Fitting a nanobody to a transposase surface of rings and charges

How does a binder cover a greasy patch without stranding the charges around it? That was the problem posed by a transposase IS200-like domain-containing protein from Candidatus Glassbacteria. Its site combined aromatic rings and leucines, which favor burial, with acidic and basic side chains, which need water or a polar partner.

The target sequence: MIESYKDLRHRRSLRLPDYDYTAPGAYFVTVCTSMSGNNLGIILAGGEMKINLYGKIVREEWLRAAELRENVELDEFVVMPDHLHGIIILNQAGTVPRAPTLESFSKPTSASLPTIIRYFKAAVTRRIRLTGAKLDQKFWQRGYYKHIIRKTEDINLLREYIIYNPLRRSLSEKS

The starting nanobody: DVQLVESGGGLVQPGGSLRLSCAASESIEDYILMAWYRQGPGEQRELVAVIIGEEMKDYADSVKGRFTISRDNAKNMVYLLMSNLRPEDTAVYYCNRFSKEPWGQGTQVTVSS

Modelled complex:
């Protein structure tokens, strides 16, 4: 994973004056539950995120996104009590450039980021219902946050943010 | 190398408000992540707030609900609006791109008890 990403970063450094819309890149995504609170687990003193049953389902389905699709690589991710942050790397299929992100929502291609997130959210909701849960409301907020990672430096910064997010919340409990 | 200069600190009463500013020497429009840190006397520097893009904001629990991070890309500025200040908020505050080097001089905030 890291060496594969370094190779991608190296190639992008050599070529990036002209970003290729047919070569999907790295994306920072955030997917939020409808309810605030400890829906997916709790952060313990000391910074450990202790996921609950729902958090385990979220983690498993996130990992499955790469297993289901050859063009999907997962970088760092974290399950937080009411959301998930993750970095997804999409490898291209070698076709003509697509419209910008907003138009991608209106004209999705196979294995597009919106399709990946939609299947992920649906799979999680289905599995949660199979545990016997009665969901009076939607489990997930509509949509998700997405940011294209265009600079090599930024992916390392976002990795650090993801890794230290649970610890940061723990440290602020009694500051 | 972008240079980040912090300002807006000062002495303030408990319950008071301050707005910290971070001036960047170049455009920050393409910087996906900007952050504020603070360091109290004898303490390690800690992350206080982060903004990812223009809308994704996150805060240390100790300041959540009291502090607001924002950015103005047209002015190359990042802000930290601090309200309902407490003595434990006393620290040198630093603006950064979520990296450790180089750090600016910071801006001192002192909340008198």
């Amino acid at each position: 994973m890291i060496e594969s990403y370094k190779d991608l970063r190296h190639r992008r450094s050599l070529r990036l004056p002209d970003y290729d819309y047919t070569a999907p890149g790295a994306y920072f995504v955030t997917v939020c539950t409808s309810m605030s609170g400890n829906n997916l687990g709790i952060i313990l003193a000391g910074g450990e995120m202790k996921i609950n049953l729902y958090g385990k389902i979220v983690r498993e389905e996130w990992l499955r996104a790469a297993e289901l699709r050859e063009n999907v690589e997962l970088d760092e991710f974290v399950v937080m009590p009411d959301h998930l942050h993750g970095i997804i790397i999409l490898n291209q299929a070698g076709t003509v450039p697509r419209a910008p992100t907003l138009e991608s929502f209106s004209k999705p291609t196979s294995a597009s980021l919106p399709t990946i997130i939609r299947y992920f959210k649906a799979a999680v909701t289905r599995r949660i219902r199979l545990t016997g849960a009665k969901l009076d409301q939607k489990f997930w907020q509509r949509g998700y946050y997405k940011h294209i990672i265009r600079k090599t430096e930024d992916i390392n910064l976002l990795r650090e943010y993801i890794i230290y997010n649970p610890l940061r919340r723990s440290l602020s409990e009694k500051s | 190398d972008v240079q980040l200069v912090e300002s807006g600190g000062g002495l303030v009463q408990p319950g008071g408000s301050l707005r910290l500013s971070c001036a960047a020497s170049e455009s920050i429009e393409d910087y996906i992540l900007m952050a504020w840190y603070r360091q109290g006397p004898g303490e390690q520097r800690e992350l206080v707030a982060v903004i990812i893009g223009e809308e994704m904001k996150d805060y240390a629990d100790s300041v959540k609900g009291r502090f607001t991070i924002s950015r103005d890309n047209a002015k190359n500025m990042v802000y930290l609006l601090m309200s309902n200040l407490r003595p434990e908020d006393t620290a040198v505050y630093y603006c950064n791109r979520f990296s450790k080097e180089p750090w600016g001089q910071g801006t001192q905030v002192t909340v008198s008890s």

Residues are numbered sequentially along each chain, not by an antibody scheme. All structures and binding effects here came from computation rather than measurement. Each mutant was made from the best nanobody so far, called the parent.

Relative to the starting parent, G53S with R97K weakened the predicted association. The binder's Arg97, in CDR3, had formed salt bridges with the target's Glu153 and Asp154, whereas lysine only grazed target Leu157. Serine lost glycine's faint contact with target His147, and the nanobody shifted. Positive charge alone may not substitute for arginine's forked tip, though either change could have been responsible.

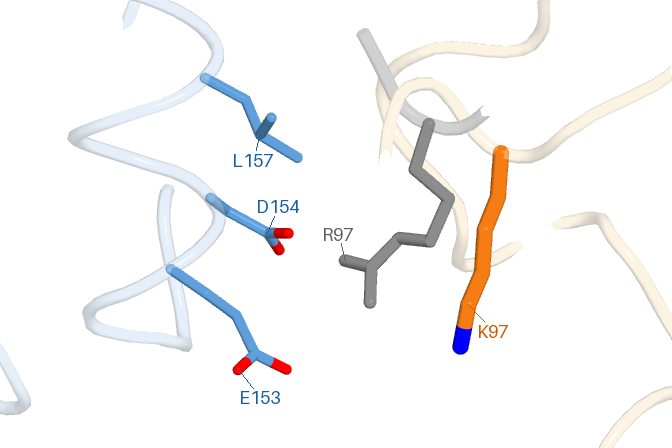
R97K near target Glu153, Asp154 and Leu157, with the old side chain gray, the new one orange and target residues blue. Here and below, any dashes link polar atoms that lie close in one sampled model; the description keeps to bonds found in a majority of the models.

After R97I and F98A, the modelled interface was plausibly less stable. Isoleucine could not keep the salt bridges. The binder's Phe98 had rested against Leu157, Glu160 and Tyr161 on a target helix, and alanine reached only the leucine. The nanobody shifted and found contacts elsewhere, apparently without making up the loss.

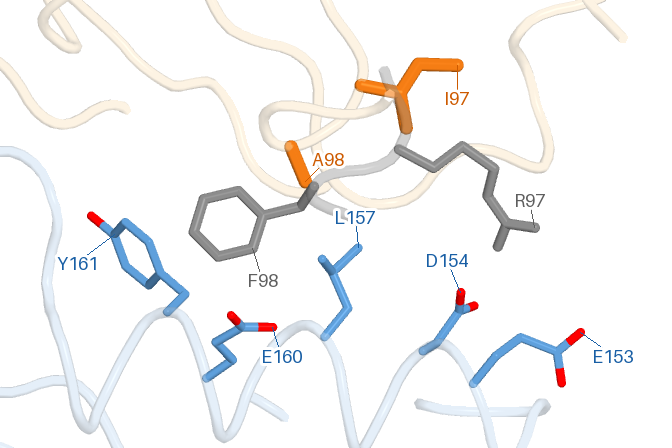
F98A and R97I with target Glu153, Asp154, Leu157, Glu160 and Tyr161.

Next came S99N and K100R: predicted binding improved over the parent. Neither original residue had held a steady contact, and neither did the new asparagine. Arg100, however, lay against target Leu157 and formed a salt bridge with target Glu160. That charge pair was the likelier explanation, and both changes were carried forward.

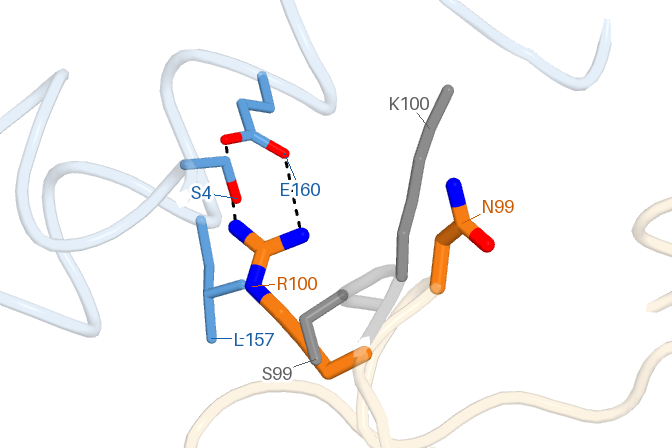
K100R and S99N with target Ser4, Leu157 and Glu160.

I32R with F98Y made predicted binding much weaker. The binder's Ile32, in CDR1, had nestled against target His147, Asp154 and Leu158, while its Phe98 lay along the target helix. The mutant could not be placed reliably, so its contacts were unknown. Both changes added polarity to packed positions, where shedding water may have been costly.

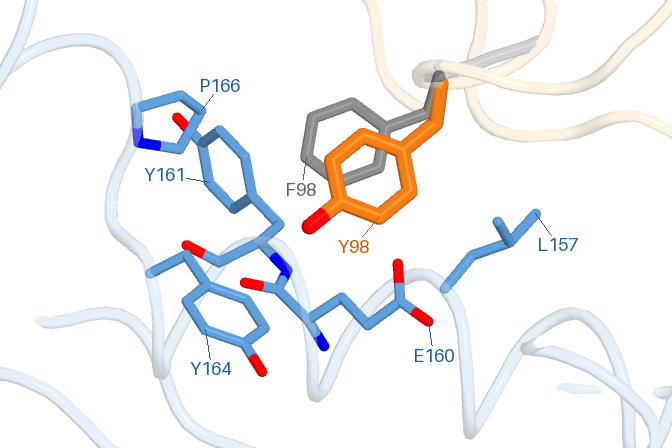
F98Y laid onto the parent's pose, beside target Leu157, Glu160, Tyr161 and Pro166.

L33A with R97Q seemed to diminish predicted affinity sharply. In the parent, Leu33 had touched target Tyr161 and Arg97 had paired with target Glu153. No dependable binding arrangement emerged for the mutant. Shortening the leucine and neutralizing the arginine probably removed hydrophobic and electrostatic support together.

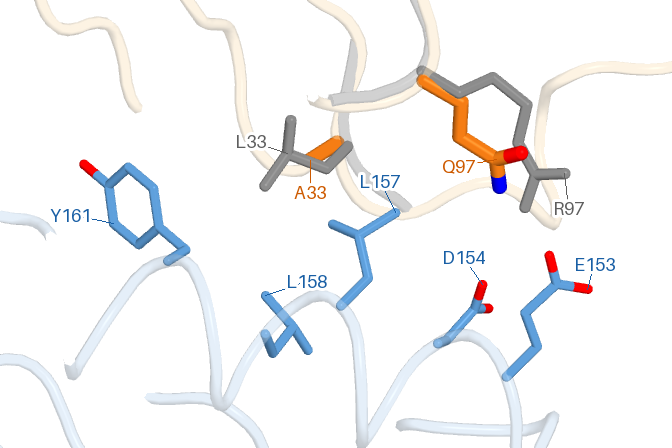
R97Q and L33A with target Glu153, Asp154, Leu158 and Tyr161.

Relative to the parent, I52A with G53L greatly weakened the computed association. Ile52, in the binder's CDR2, had sat among target Phe28, Leu158 and Tyr161, but alanine only brushed target Phe28 and Tyr145. The new Leu53 met target Leu157, Leu158 and Tyr161, with the nanobody docked differently. Moving hydrophobic bulk one position along the loop apparently could not reproduce the original fit.

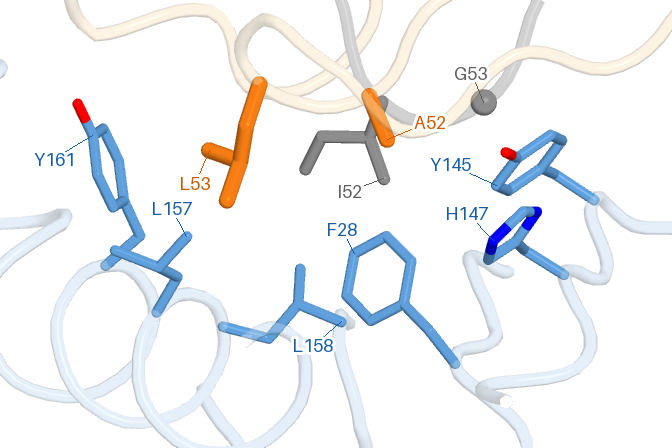
I52A and G53L with target Phe28, Tyr145, Leu157, Leu158 and Tyr161.

The modelled interface after V50M and F98I was plausibly far less stable. The binder's Val50 and Phe98 had both leaned on target Tyr161, and the mutant had no trustworthy placement. A longer methionine may have crowded that tyrosine, while branched isoleucine may have been a poor replacement for a flat ring.

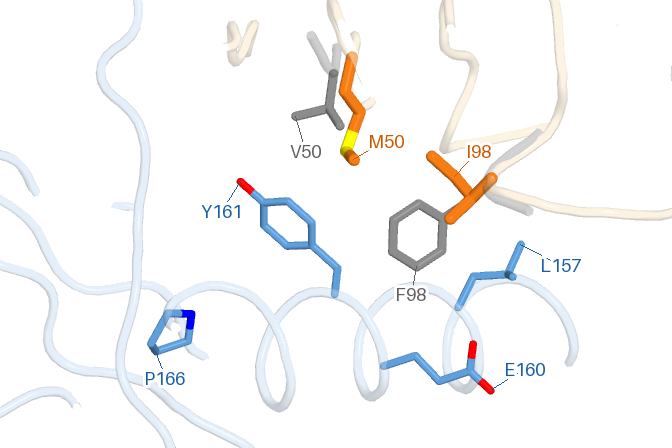
F98I and V50M with target Leu157, Glu160, Tyr161 and Pro166.

Then came E55M and D58H: predicted binding deteriorated severely. The binder's Glu55 had rested on target Tyr145, and its Asp58 had hydrogen-bonded to target Tyr161 while touching Leu167 nearby. Replacing both CDR2 acids may have upset that bond or the local charge balance, but there was no reliable complex to inspect.

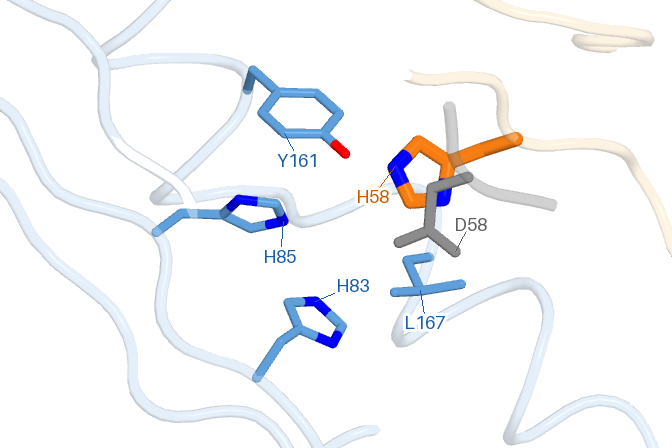
D58H with target His83, His85, Tyr161 and Leu167.

E55D with M56Y made predicted binding stronger. The shorter Asp55 stayed against target Tyr145. Tyr56 kept methionine's contacts with target Thr30, His85 and Tyr145 and added a hydrogen bond to that histidine, suggesting that a ring with a polar tip suited these strands. The nanobody also shifted: its Ile32 gained a backbone hydrogen bond to target Asp154, its Phe98 left target Leu157, and its Asp61 approached the like charge of target Glu173. This mutant became the parent.

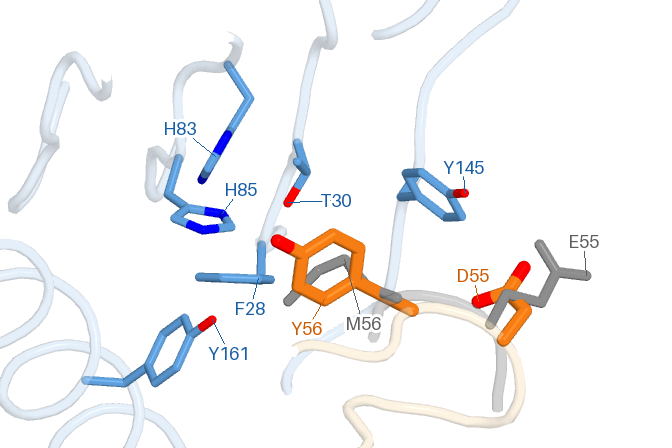
M56Y and E55D with target Thr30, His85 and Tyr145.

L33T with R97G seemed to diminish expected affinity greatly. The parent's Leu33 had contacted target Tyr161, and its Arg97 had bridged target Glu153 and Asp154. As when these two positions changed together before, no convincing docking resulted. Threonine offered less greasy surface and glycine no charge, so the same two supports were probably lost.

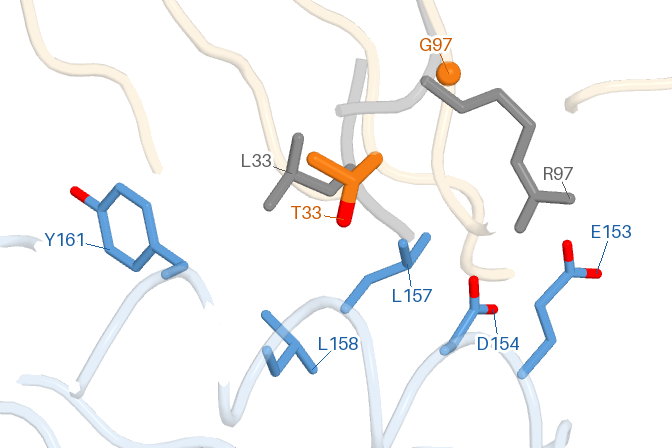
L33T and R97G laid onto the parent's pose, near target Glu153, Asp154 and Tyr161.

Relative to the parent, Y31F with E101D did not appreciably alter the predicted association. The binder's Tyr31 had only skimmed target Lys151 and Asp154, and phenylalanine made no lasting contact. Neither acid at binder position 101 engaged the target. There seemed little to lose or gain, and the parent was retained.

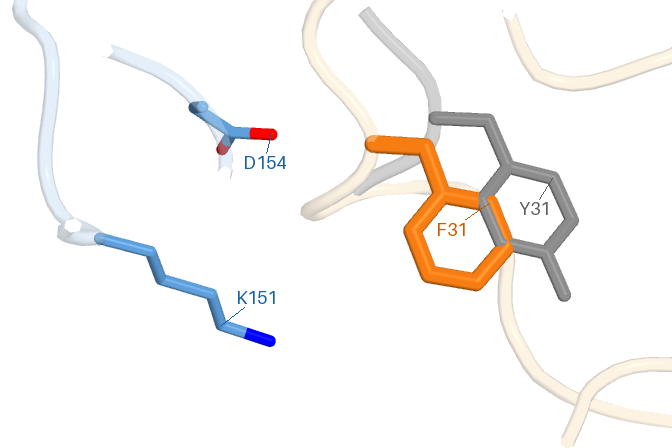
Y31F with target Lys151 and Asp154.

After I32R and Y56Q, the computed interface was plausibly much less stable. The binder's Ile32 had supplied packing and a backbone hydrogen bond at target Asp154, while its Tyr56 had covered the target's strands. The mutant's position was too uncertain to read. Both mutants carrying Arg32 had now fared badly despite the nearby target acid, hinting at a poor fit, although each included a second change.

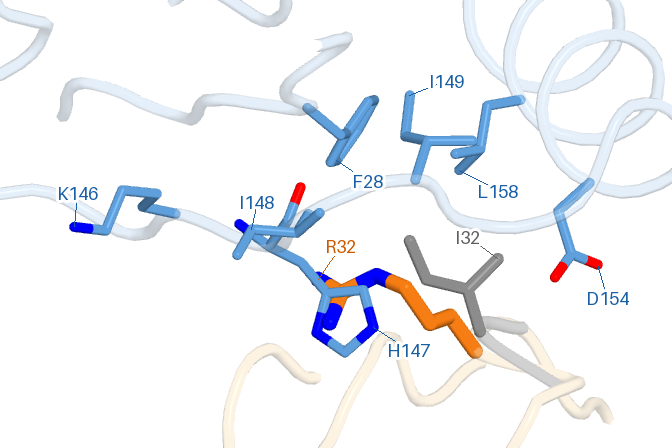
I32R laid onto the parent's pose, among target His147, Asp154 and Leu158.

With D55T and Y56F, predicted binding deteriorated versus the parent. Both positions kept their packing partners, but phenylalanine, lacking a hydroxyl, lost the hydrogen bond to target His85. The binder's Asp30 also left target Lys151, and its Ile32 lost the backbone bond to target Asp154. Preserving the ring seemed insufficient, though the missing hydroxyl and the missing acid could not be judged separately.

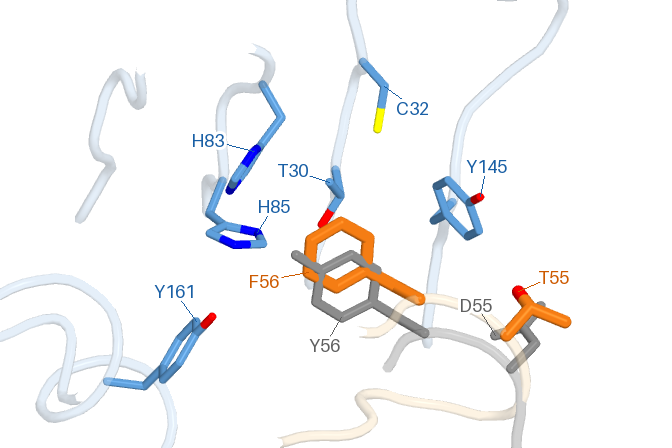
Y56F and D55T with target Thr30, His85 and Tyr145.

Y59L with E101D made modelled binding stronger. The binder's Tyr59 had had no regular partner on the target, whereas Leu59 formed a backbone hydrogen bond to target Arg169. Leucine's side chain cannot make such a bond, so it may have helped by letting the main chain settle differently. The binder's Asp101 still made no steady contact and had appeared earlier in a neutral mutant, which pointed toward Y59L without proving it. Both changes were kept.

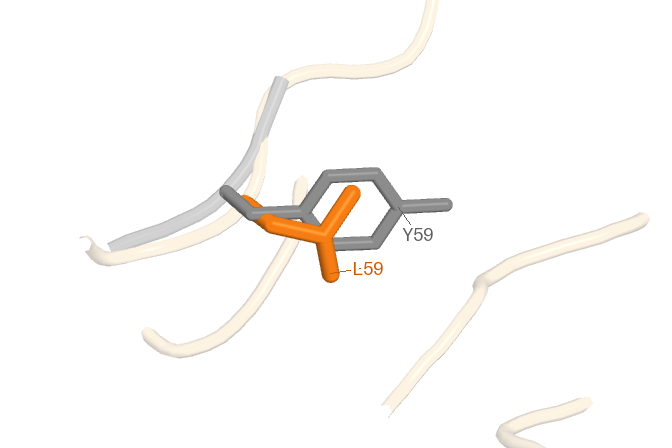
Y59L, with no target residue near enough to be drawn.

I52T with D55S seemed to diminish predicted affinity steeply. The parent's Ile52 had touched target Phe28, His147 and Tyr161, with a backbone hydrogen bond to the histidine, and threonine retained only Phe28. Serine stayed on target Tyr145 but lost aspartate's own hydrogen bond to that same histidine. Gains elsewhere, including a salt bridge from binder Asp58 to target Arg168, apparently could not compensate.

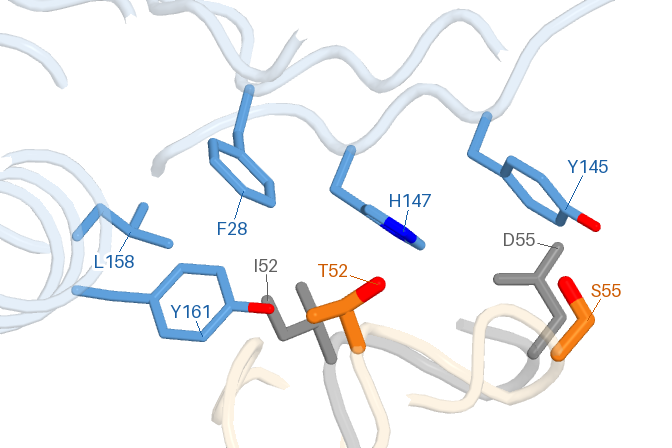
I52T and D55S with target Phe28, Tyr145, His147 and Tyr161.

The best design overall carried E55D, M56Y, Y59L, S99N, K100R and E101D. It was predicted to bind far better than the starting nanobody, through a confidently modelled interface.

Its sequence: DVQLVESGGGLVQPGGSLRLSCAASESIEDYILMAWYRQGPGEQRELVAVIIGEDYKDLADSVKGRFTISRDNAKNMVYLLMSNLRPEDTAVYYCNRFNRDPWGQGTQVTVSS

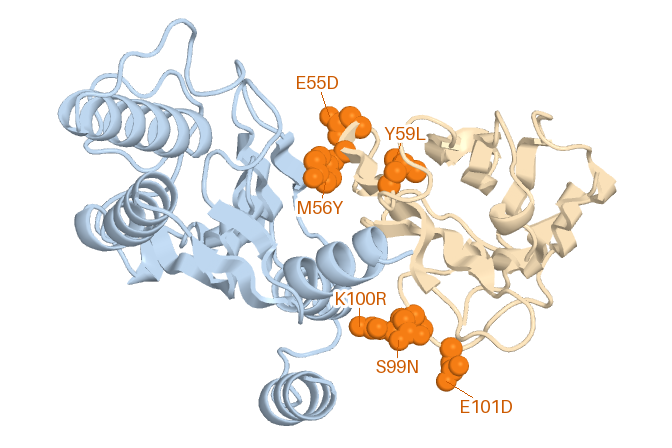
The whole final complex, with the target pale blue, the binder pale orange and side chains that differ from the start as orange spheres.

For this target, the predictions favored a hydrophobic center made of binder Ile32, Leu33, Val50, Ile52 and Phe98. The aliphatic residues covered target Phe28, His147, Leu158 and Tyr161, while the phenylalanine lay along the helix. Around them, the favored binder had arginines at 97 and 100 facing target Glu153, Asp154 and Glu160, and aspartates at 55 and 58 bonding to target His147 and Tyr161. Its Leu59 made a backbone bond to target Arg169, and its Tyr56 covered the strands, although the bond to target His85 was absent from the final model.

Because the changes came in pairs, the case for any single residue remained an inference. Taken together, the predictions favored leaving the central side chains at their size and shape, keeping new polarity out of that center, and avoiding the loss of the binder's Arg97 or of its hydrogen-bonding groups in CDR2.